Designing a minibinder for the flagellar protein FlgN

The target is the flagellar protein FlgN from Ruthenibacterium, or possibly one domain of it.

Target sequence: MTNERMKMLQTLEEKKDLFAEMEQLSDQMLVMDAEELGQAYEQRQKLMDQAAELDKAIRAMCEEDPQARDAVNHVSQPEDAQLRELYDVSRAIKAAASRILEGEEYRRKHVEVERDKAKKKIEELNKSGSSVAMHYLDSMQKATEVFPKRRIRNF

Our starting binder has 63 residues: LTTKHAALQAKWELYLARFKGDPELARVAAREFRRTLREYRRARREAERQGLPVDADDIEEPE

Here is the predicted structure of the unmutated complex.
Amino acid sequence: MTNERMKMLQTLEEKKDLFAEMEQLSDQMLVMDAEELGQAYEQRQKLMDQAAELDKAIRAMCEEDPQARDAVNHVSQPEDAQLRELYDVSRAIKAAASRILEGEEYRRKHVEVERDKAKKKIEELNKSGSSVAMHYLDSMQKATEVFPKRRIRNF
Amino acid sequence: LTTKHAALQAKWELYLARFKGDPELARVAAREFRRTLREYRRARREAERQGLPVDADDIEEPE
Repeated sequence: MTNERMKMLQTLEEKKDLFAEMEQLSDQMLVMDAEELGQAYEQRQKLMDQAAELDKAIRAMCEEDPQARDAVNHVSQPEDAQLRELYDVSRAIKAAASRILEGEEYRRKHVEVERDKAKKKIEELNKSGSSVAMHYLDSMQKATEVFPKRRIRNF
Repeated sequence: LTTKHAALQAKWELYLARFKGDPELARVAAREFRRTLREYRRARREAERQGLPVDADDIEEPE
């Protein structure tokens, strides 16, 4: 395997590992609460950004090597063993991406459930504090009744 | 931080759409990402004006 194709294979293997981590994290999200989900979103974003940087490196190497480009993009199944390694790793990455996509609807529903639970908990806490805070603000507003307060669009 | 997570989810879906090579899906996902990103950045600026804690990091647009 040429040094350039070895480097491309190593880069694809790193991307494959990142997709495996993103898939595992995505599966774990199905049993997380709202706080854990917030952390998972940020961690998955970091993994995705790393994969995107590897994508740039792979594209640059493909510009220098049209046979490797065709292997990575699955234009045809190559006969050469080195090109077949690139082809196979790239297919494994696509398979992982497909599995992740298949589960996105279920994750979206779970996230909405946990978000709604967290909203209800925050509303309970605000109701307790709101009652006290509203009395305080109302007293202050009456004492300083210079401008009627309006709800600002960007609070 | 719910607007932040909505924008991160949209960015994730945009990345996957571009990886899959579906240009129609990618265009829809990009529009959704821009919408949610604008909402997040608006909410973040308002939280900063009120002195509420916000993450130091902003969300970068993918290319």

The target's site is helical, with nonpolar F19, M22, M48, A97, I100 and L101 alongside Y41 and polar R44, Q45, D55, E104 and R108. The binder meets it mainly through its first helix. Every structure and binding outcome here is computed, not measured. Substitutions are always in the binder, and each design is made from the current lead and compared with it.

Is the W12->F design worth pursuing? Not for predicted binding, which is about unchanged. In a shifted pose, phenylalanine still touches the target's M22, R44, M48 and I100, but cannot repeat tryptophan's hydrogen bond to E104. That bond seems dispensable, and we keep the starting design.

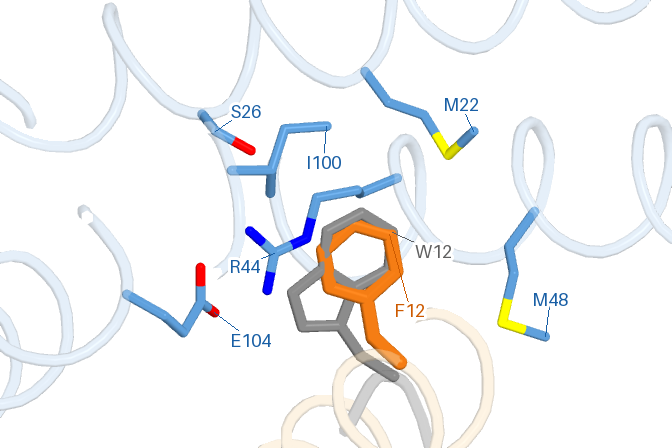
W12->F near the target's M22, M48 and E104, with the old side chain gray, the new one orange and target residues blue. Each close-up shows one of several predicted models, with close polar atoms joined by dashes; the text counts only contacts that most of the models share.

What does Q9->L with E46->Q do to the strength of the complex? It is predicted to weaken it. Leucine stays against the target's Y41 but gives up glutamine's hydrogen bonds to R44 and E104, and the pose moves. Binder position 46, in the second helix, has no lasting contact, so the lost bonds are the likelier cause.

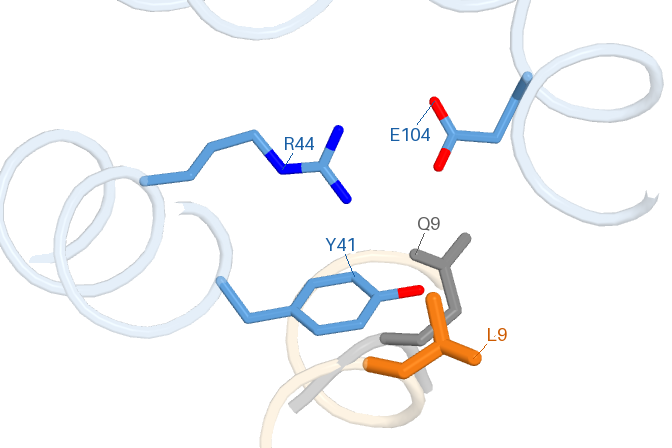
Q9->L beside the target's Y41, R44 and E104.

True or false: T2->Q with E46->L binds about as well as the current lead? False; it is predicted to bind worse. The pose shifts, the glutamine near the binder's tip only grazes the target's R115, and position 46 still has no steady partner. The contacts do not explain the decline.

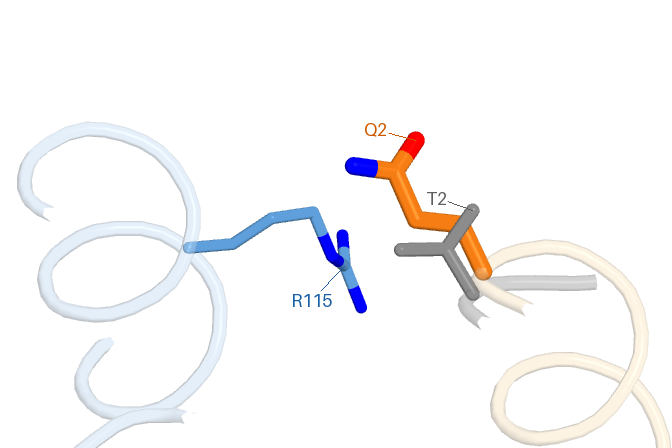
T2->Q near the target's R115.

Does K11->Y outperform the current lead? No, predicted binding is far worse. The lysine lay along the target's Q45 and M48 and formed a salt bridge with D49. With tyrosine, no reliable pose emerges; perhaps a bulky ring cannot replace that slender, flexible chain.

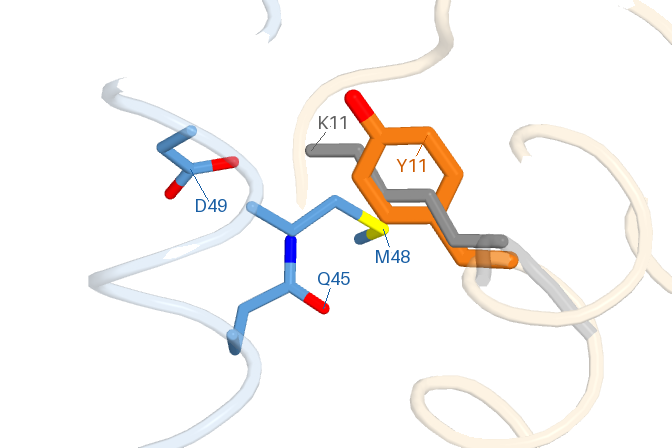
K11->Y with the target's Q45, M48 and D49.

Would you expect K20->I to destabilise the complex? No, it is predicted to stabilise it. Lysine rested on the target's L101, whereas isoleucine settles against A97 and S98. A compact nonpolar group probably suits this largely uncharged patch better. This design becomes the current lead.

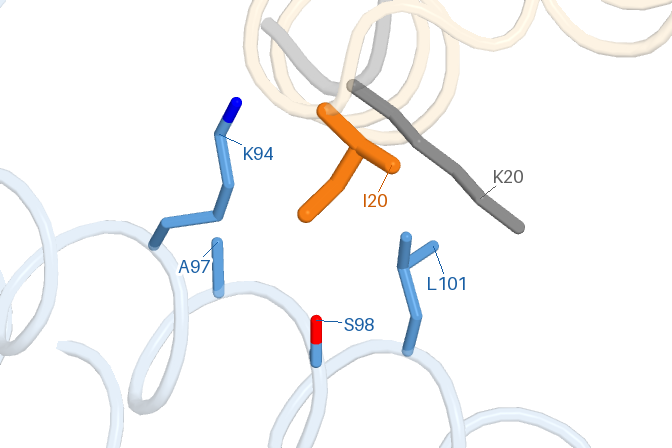
K20->I among the target's K94, A97, S98 and L101.

Is L16->K worth pursuing? No, it is predicted to bind far worse, and the binder cannot be placed with confidence. Leucine sat against the target's A97, I100 and L101, where burying a charge would probably be costly.

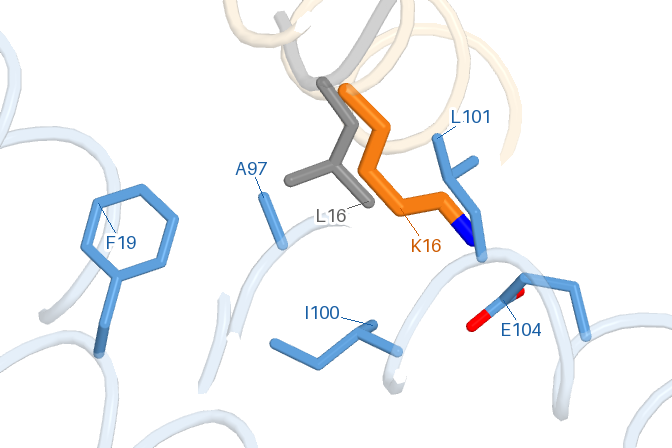
L16->K, laid onto the earlier design's pose, near the target's A97, I100 and L101.

What does L16->F do to the strength of the complex? Nothing notable in the prediction. The ring keeps leucine's partners and also reaches the target's F19 and M22, while the binder's I20 loses touch with S98. The position appears to need nonpolar character more than extra size. Leucine stays.

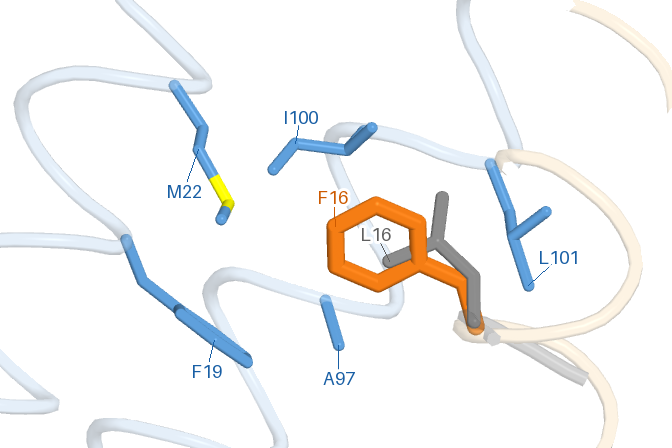
L16->F with the target's F19, M22, A97, I100 and L101.

True or false: A6->V with Q9->V binds about as well as the current lead? False; modelled binding is far worse, with a displaced pose. Binder position 6 makes no steady contact, and valine at 9 keeps the target's Y41 but loses the hydrogen bonds to R44 and E104. Valine also favors helices poorly, so either substitution could contribute.

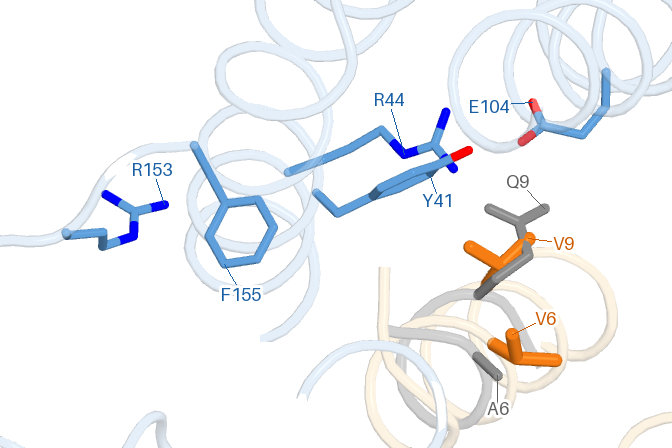
Q9->V and A6->V, shown with the target's Y41, R44 and E104.

Does Q9->F with E39->K outperform the current lead? No, it is predicted to fall far short. Phenylalanine touches the target's Y41, E104 and R108, while the second-helix lysine just brushes E145 and V146. Packing apparently cannot replace glutamine's hydrogen bonds, although each nonpolar replacement at 9 has come with another substitution.

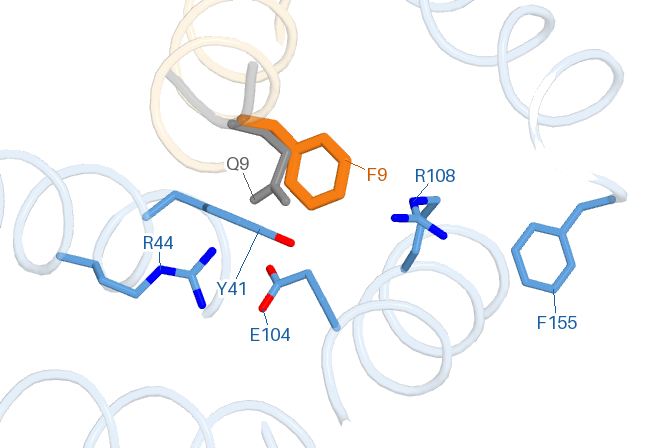
Q9->F near the target's Y41, R44, E104 and R108.

Would you expect R35->S to destabilise the complex? No, predicted stability stays about the same. Neither side chain at this second-helix position holds on to the target, and the current lead stands.

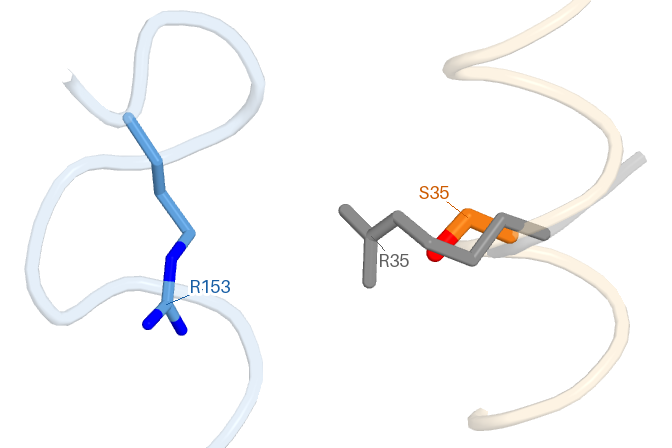
R35->S, shown with the target's R153.

Is W12->F with Y40->M worth pursuing? Yes, it is predicted to bind better. Phenylalanine keeps tryptophan's nonpolar contacts and now packs against the target's E104 without hydrogen bonding. Position 40, in the second helix, has no steady contact before or after. As the pose shifts, the binder's L1 gains the target's A34, E13 gains L101, and Q9 trades its hydrogen bond to R44 for one to Y41. The binder's K11 loses its salt bridge to D49, suggesting that bridge is not essential.

W12->F alone was neutral in the starting design and Y40->M is untested alone, so we cannot apportion the credit. Both enter the current lead.

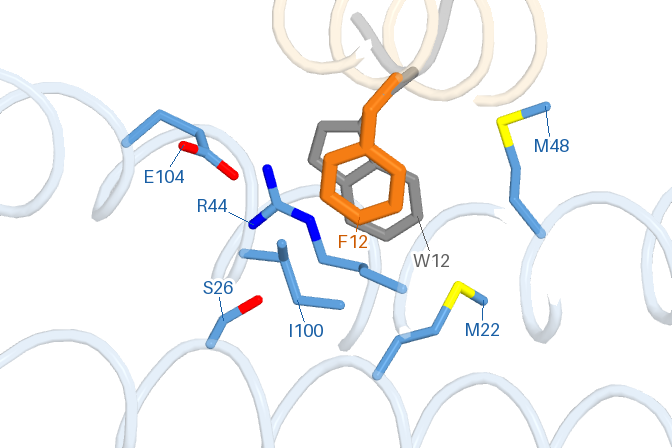
W12->F with the target's M22, R44, M48, I100 and E104.

What does L8->H with E13->L do to the strength of the complex? The prediction is a weaker complex. Histidine keeps the target's Q45 but loses Y41. Leucine at 13 removes a repulsion with the target's E104, but also forfeits the R108 salt bridge and the L101 contact. Those losses plausibly outweigh the relief, though we cannot separate the two substitutions.

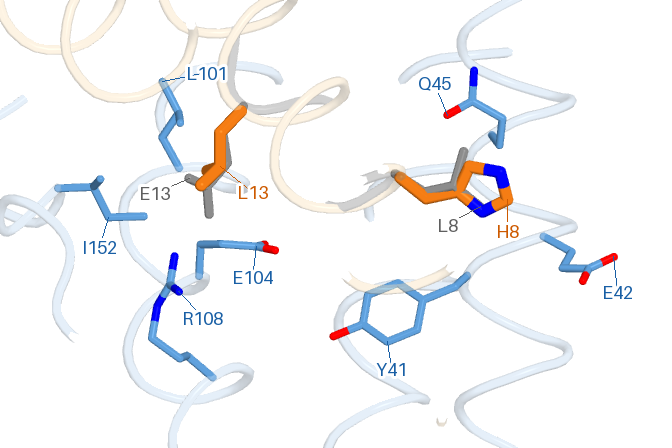
E13->L and L8->H near the target's Y41, Q45, L101, E104 and R108.

True or false: L14->V with F19->Q binds about as well as the current lead? True, as predicted here. The binder's phenylalanine lay against the target's K15, I93, K94 and A97. Glutamine instead hydrogen bonds to K15 and D55 and touches the target's own F19, while binder position 14 makes no steady contact. The exchange of packing for polar bonds may be roughly even. Neither substitution is kept from this design.

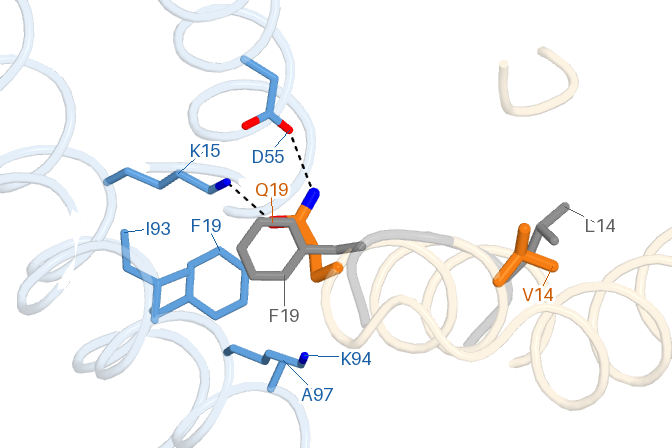
F19->Q and L14->V, shown with the target's K15, F19, D55 and K94.

Does L1->V with L52->V outperform the current lead? No, they are predicted to perform alike. The pose moves, and binder position 1 swaps the target's A34, L37, Y41 and R115 for V111, while position 52 lets go of H135. These loop contacts seem to count for little, and both leucines stay.

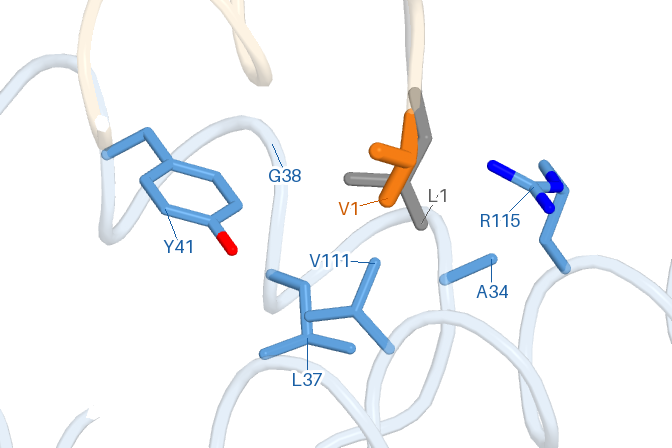
L1->V near the target's A34, L37, Y41, V111 and R115.

Would you expect E13->D with L52->I to destabilise the complex? No, modelled stability hardly changes. The shorter acid preserves glutamate's contacts, including the salt bridge to the target's R108, and losing H135 again carries no evident cost. Charge may matter more than length at 13. We keep the current lead.

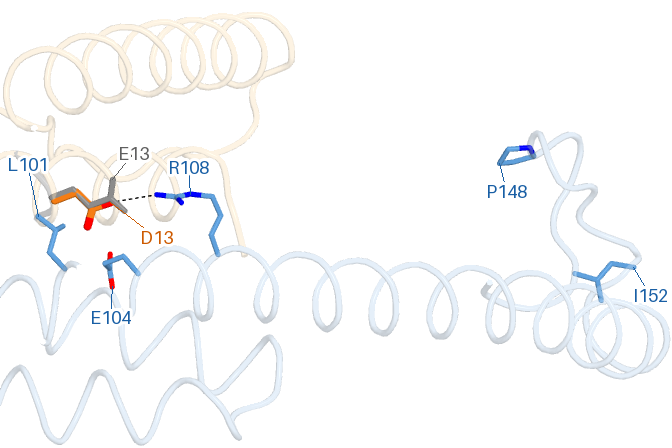
E13->D beside the target's L101, E104 and R108.

Is K11->P worth pursuing? No, it is expected to bind worse. Proline only skims the target's Q45 and M48, where lysine packed, and in the altered pose the binder's K4 loses its salt bridge to E42. Lacking a backbone NH, proline probably disturbs the binding helix.

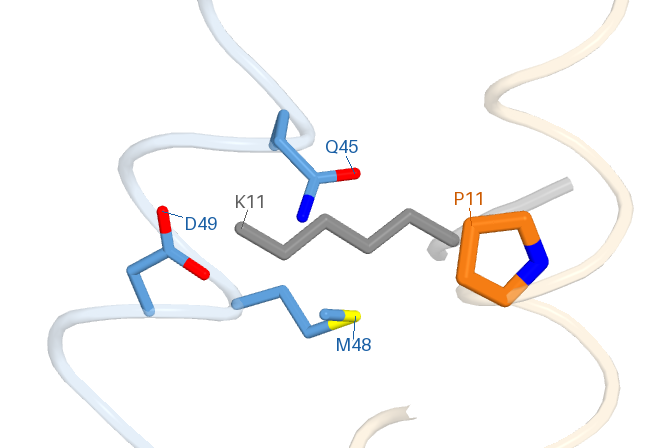
K11->P with the target's Q45, M48 and D49.

What does F19->Q with A29->K do to the strength of the complex? It is predicted to strengthen it. Glutamine again replaces the ring's packing with hydrogen bonds to the target's K15 and D55 and a contact with F19. Position 29, in the second helix, goes from grazing the target's I152 to grazing L101. Since F19->Q with L14->V was neutral, the contacts do not settle why this pair does better. Both substitutions join the current lead.

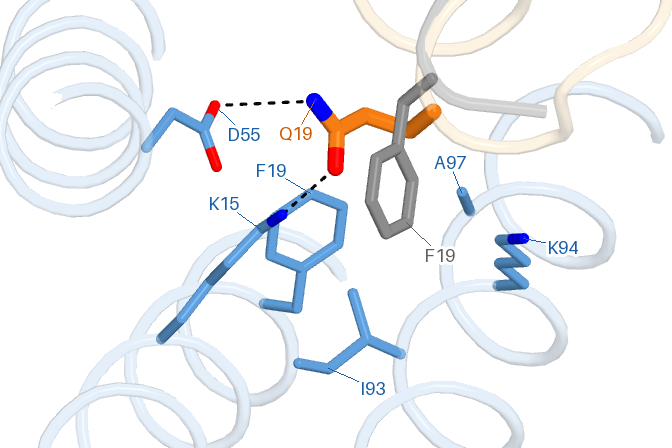
F19->Q among the target's K15, F19, D55, I93 and K94.

True or false: L8->K with Q9->H binds about as well as the current lead? True; predicted binding is similar, despite a shifted pose. Lysine touches the target's Y41 where leucine touched Q45. Histidine retains glutamine's hydrogen bonds to Y41 and E104 and adds contacts with R107 and R108, supporting the idea that position 9 needs hydrogen bonding. The current lead stays.

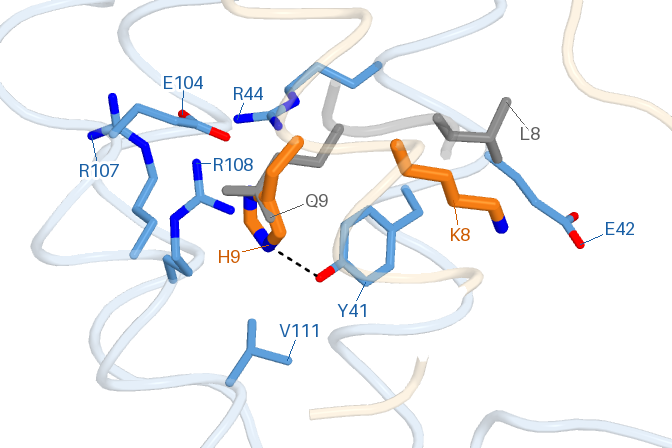
Q9->H and L8->K near the target's Y41, E104, R107 and R108.

The best design overall carries W12->F, F19->Q, K20->I, A29->K and Y40->M. It is predicted to bind far better than the start, with a confidently modelled interface.

Final sequence: LTTKHAALQAKFELYLARQIGDPELARVKAREFRRTLREMRRARREAERQGLPVDADDIEEPE

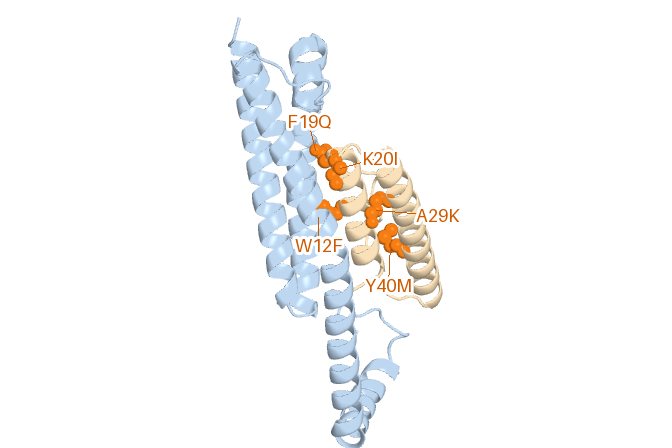
The final complex, with the target pale blue, the binder pale orange and side chains that differ from the start as orange spheres.

So what does this target want? The predictions favor a helix with a nonpolar middle: an aromatic ring at binder position 12 against the target's M22, M48 and I100, leucine or phenylalanine at 16 against A97, I100 and L101, and isoleucine at 20 beside A97 and S98. The binder's Y15, never varied, also touches the target's F19 and M48 and hydrogen bonds to D55.

Around that middle, they favor lysine at binder position 11 along the target's Q45 and M48. Less certainly, because the substitutions came in pairs, they favor glutamine or histidine at 9 for the target's Y41 and E104, an acid at 13 for R108, and glutamine at 19 for K15 and D55. They argue against lysine at 16, tyrosine or proline at 11, and probably any nonpolar residue at 9.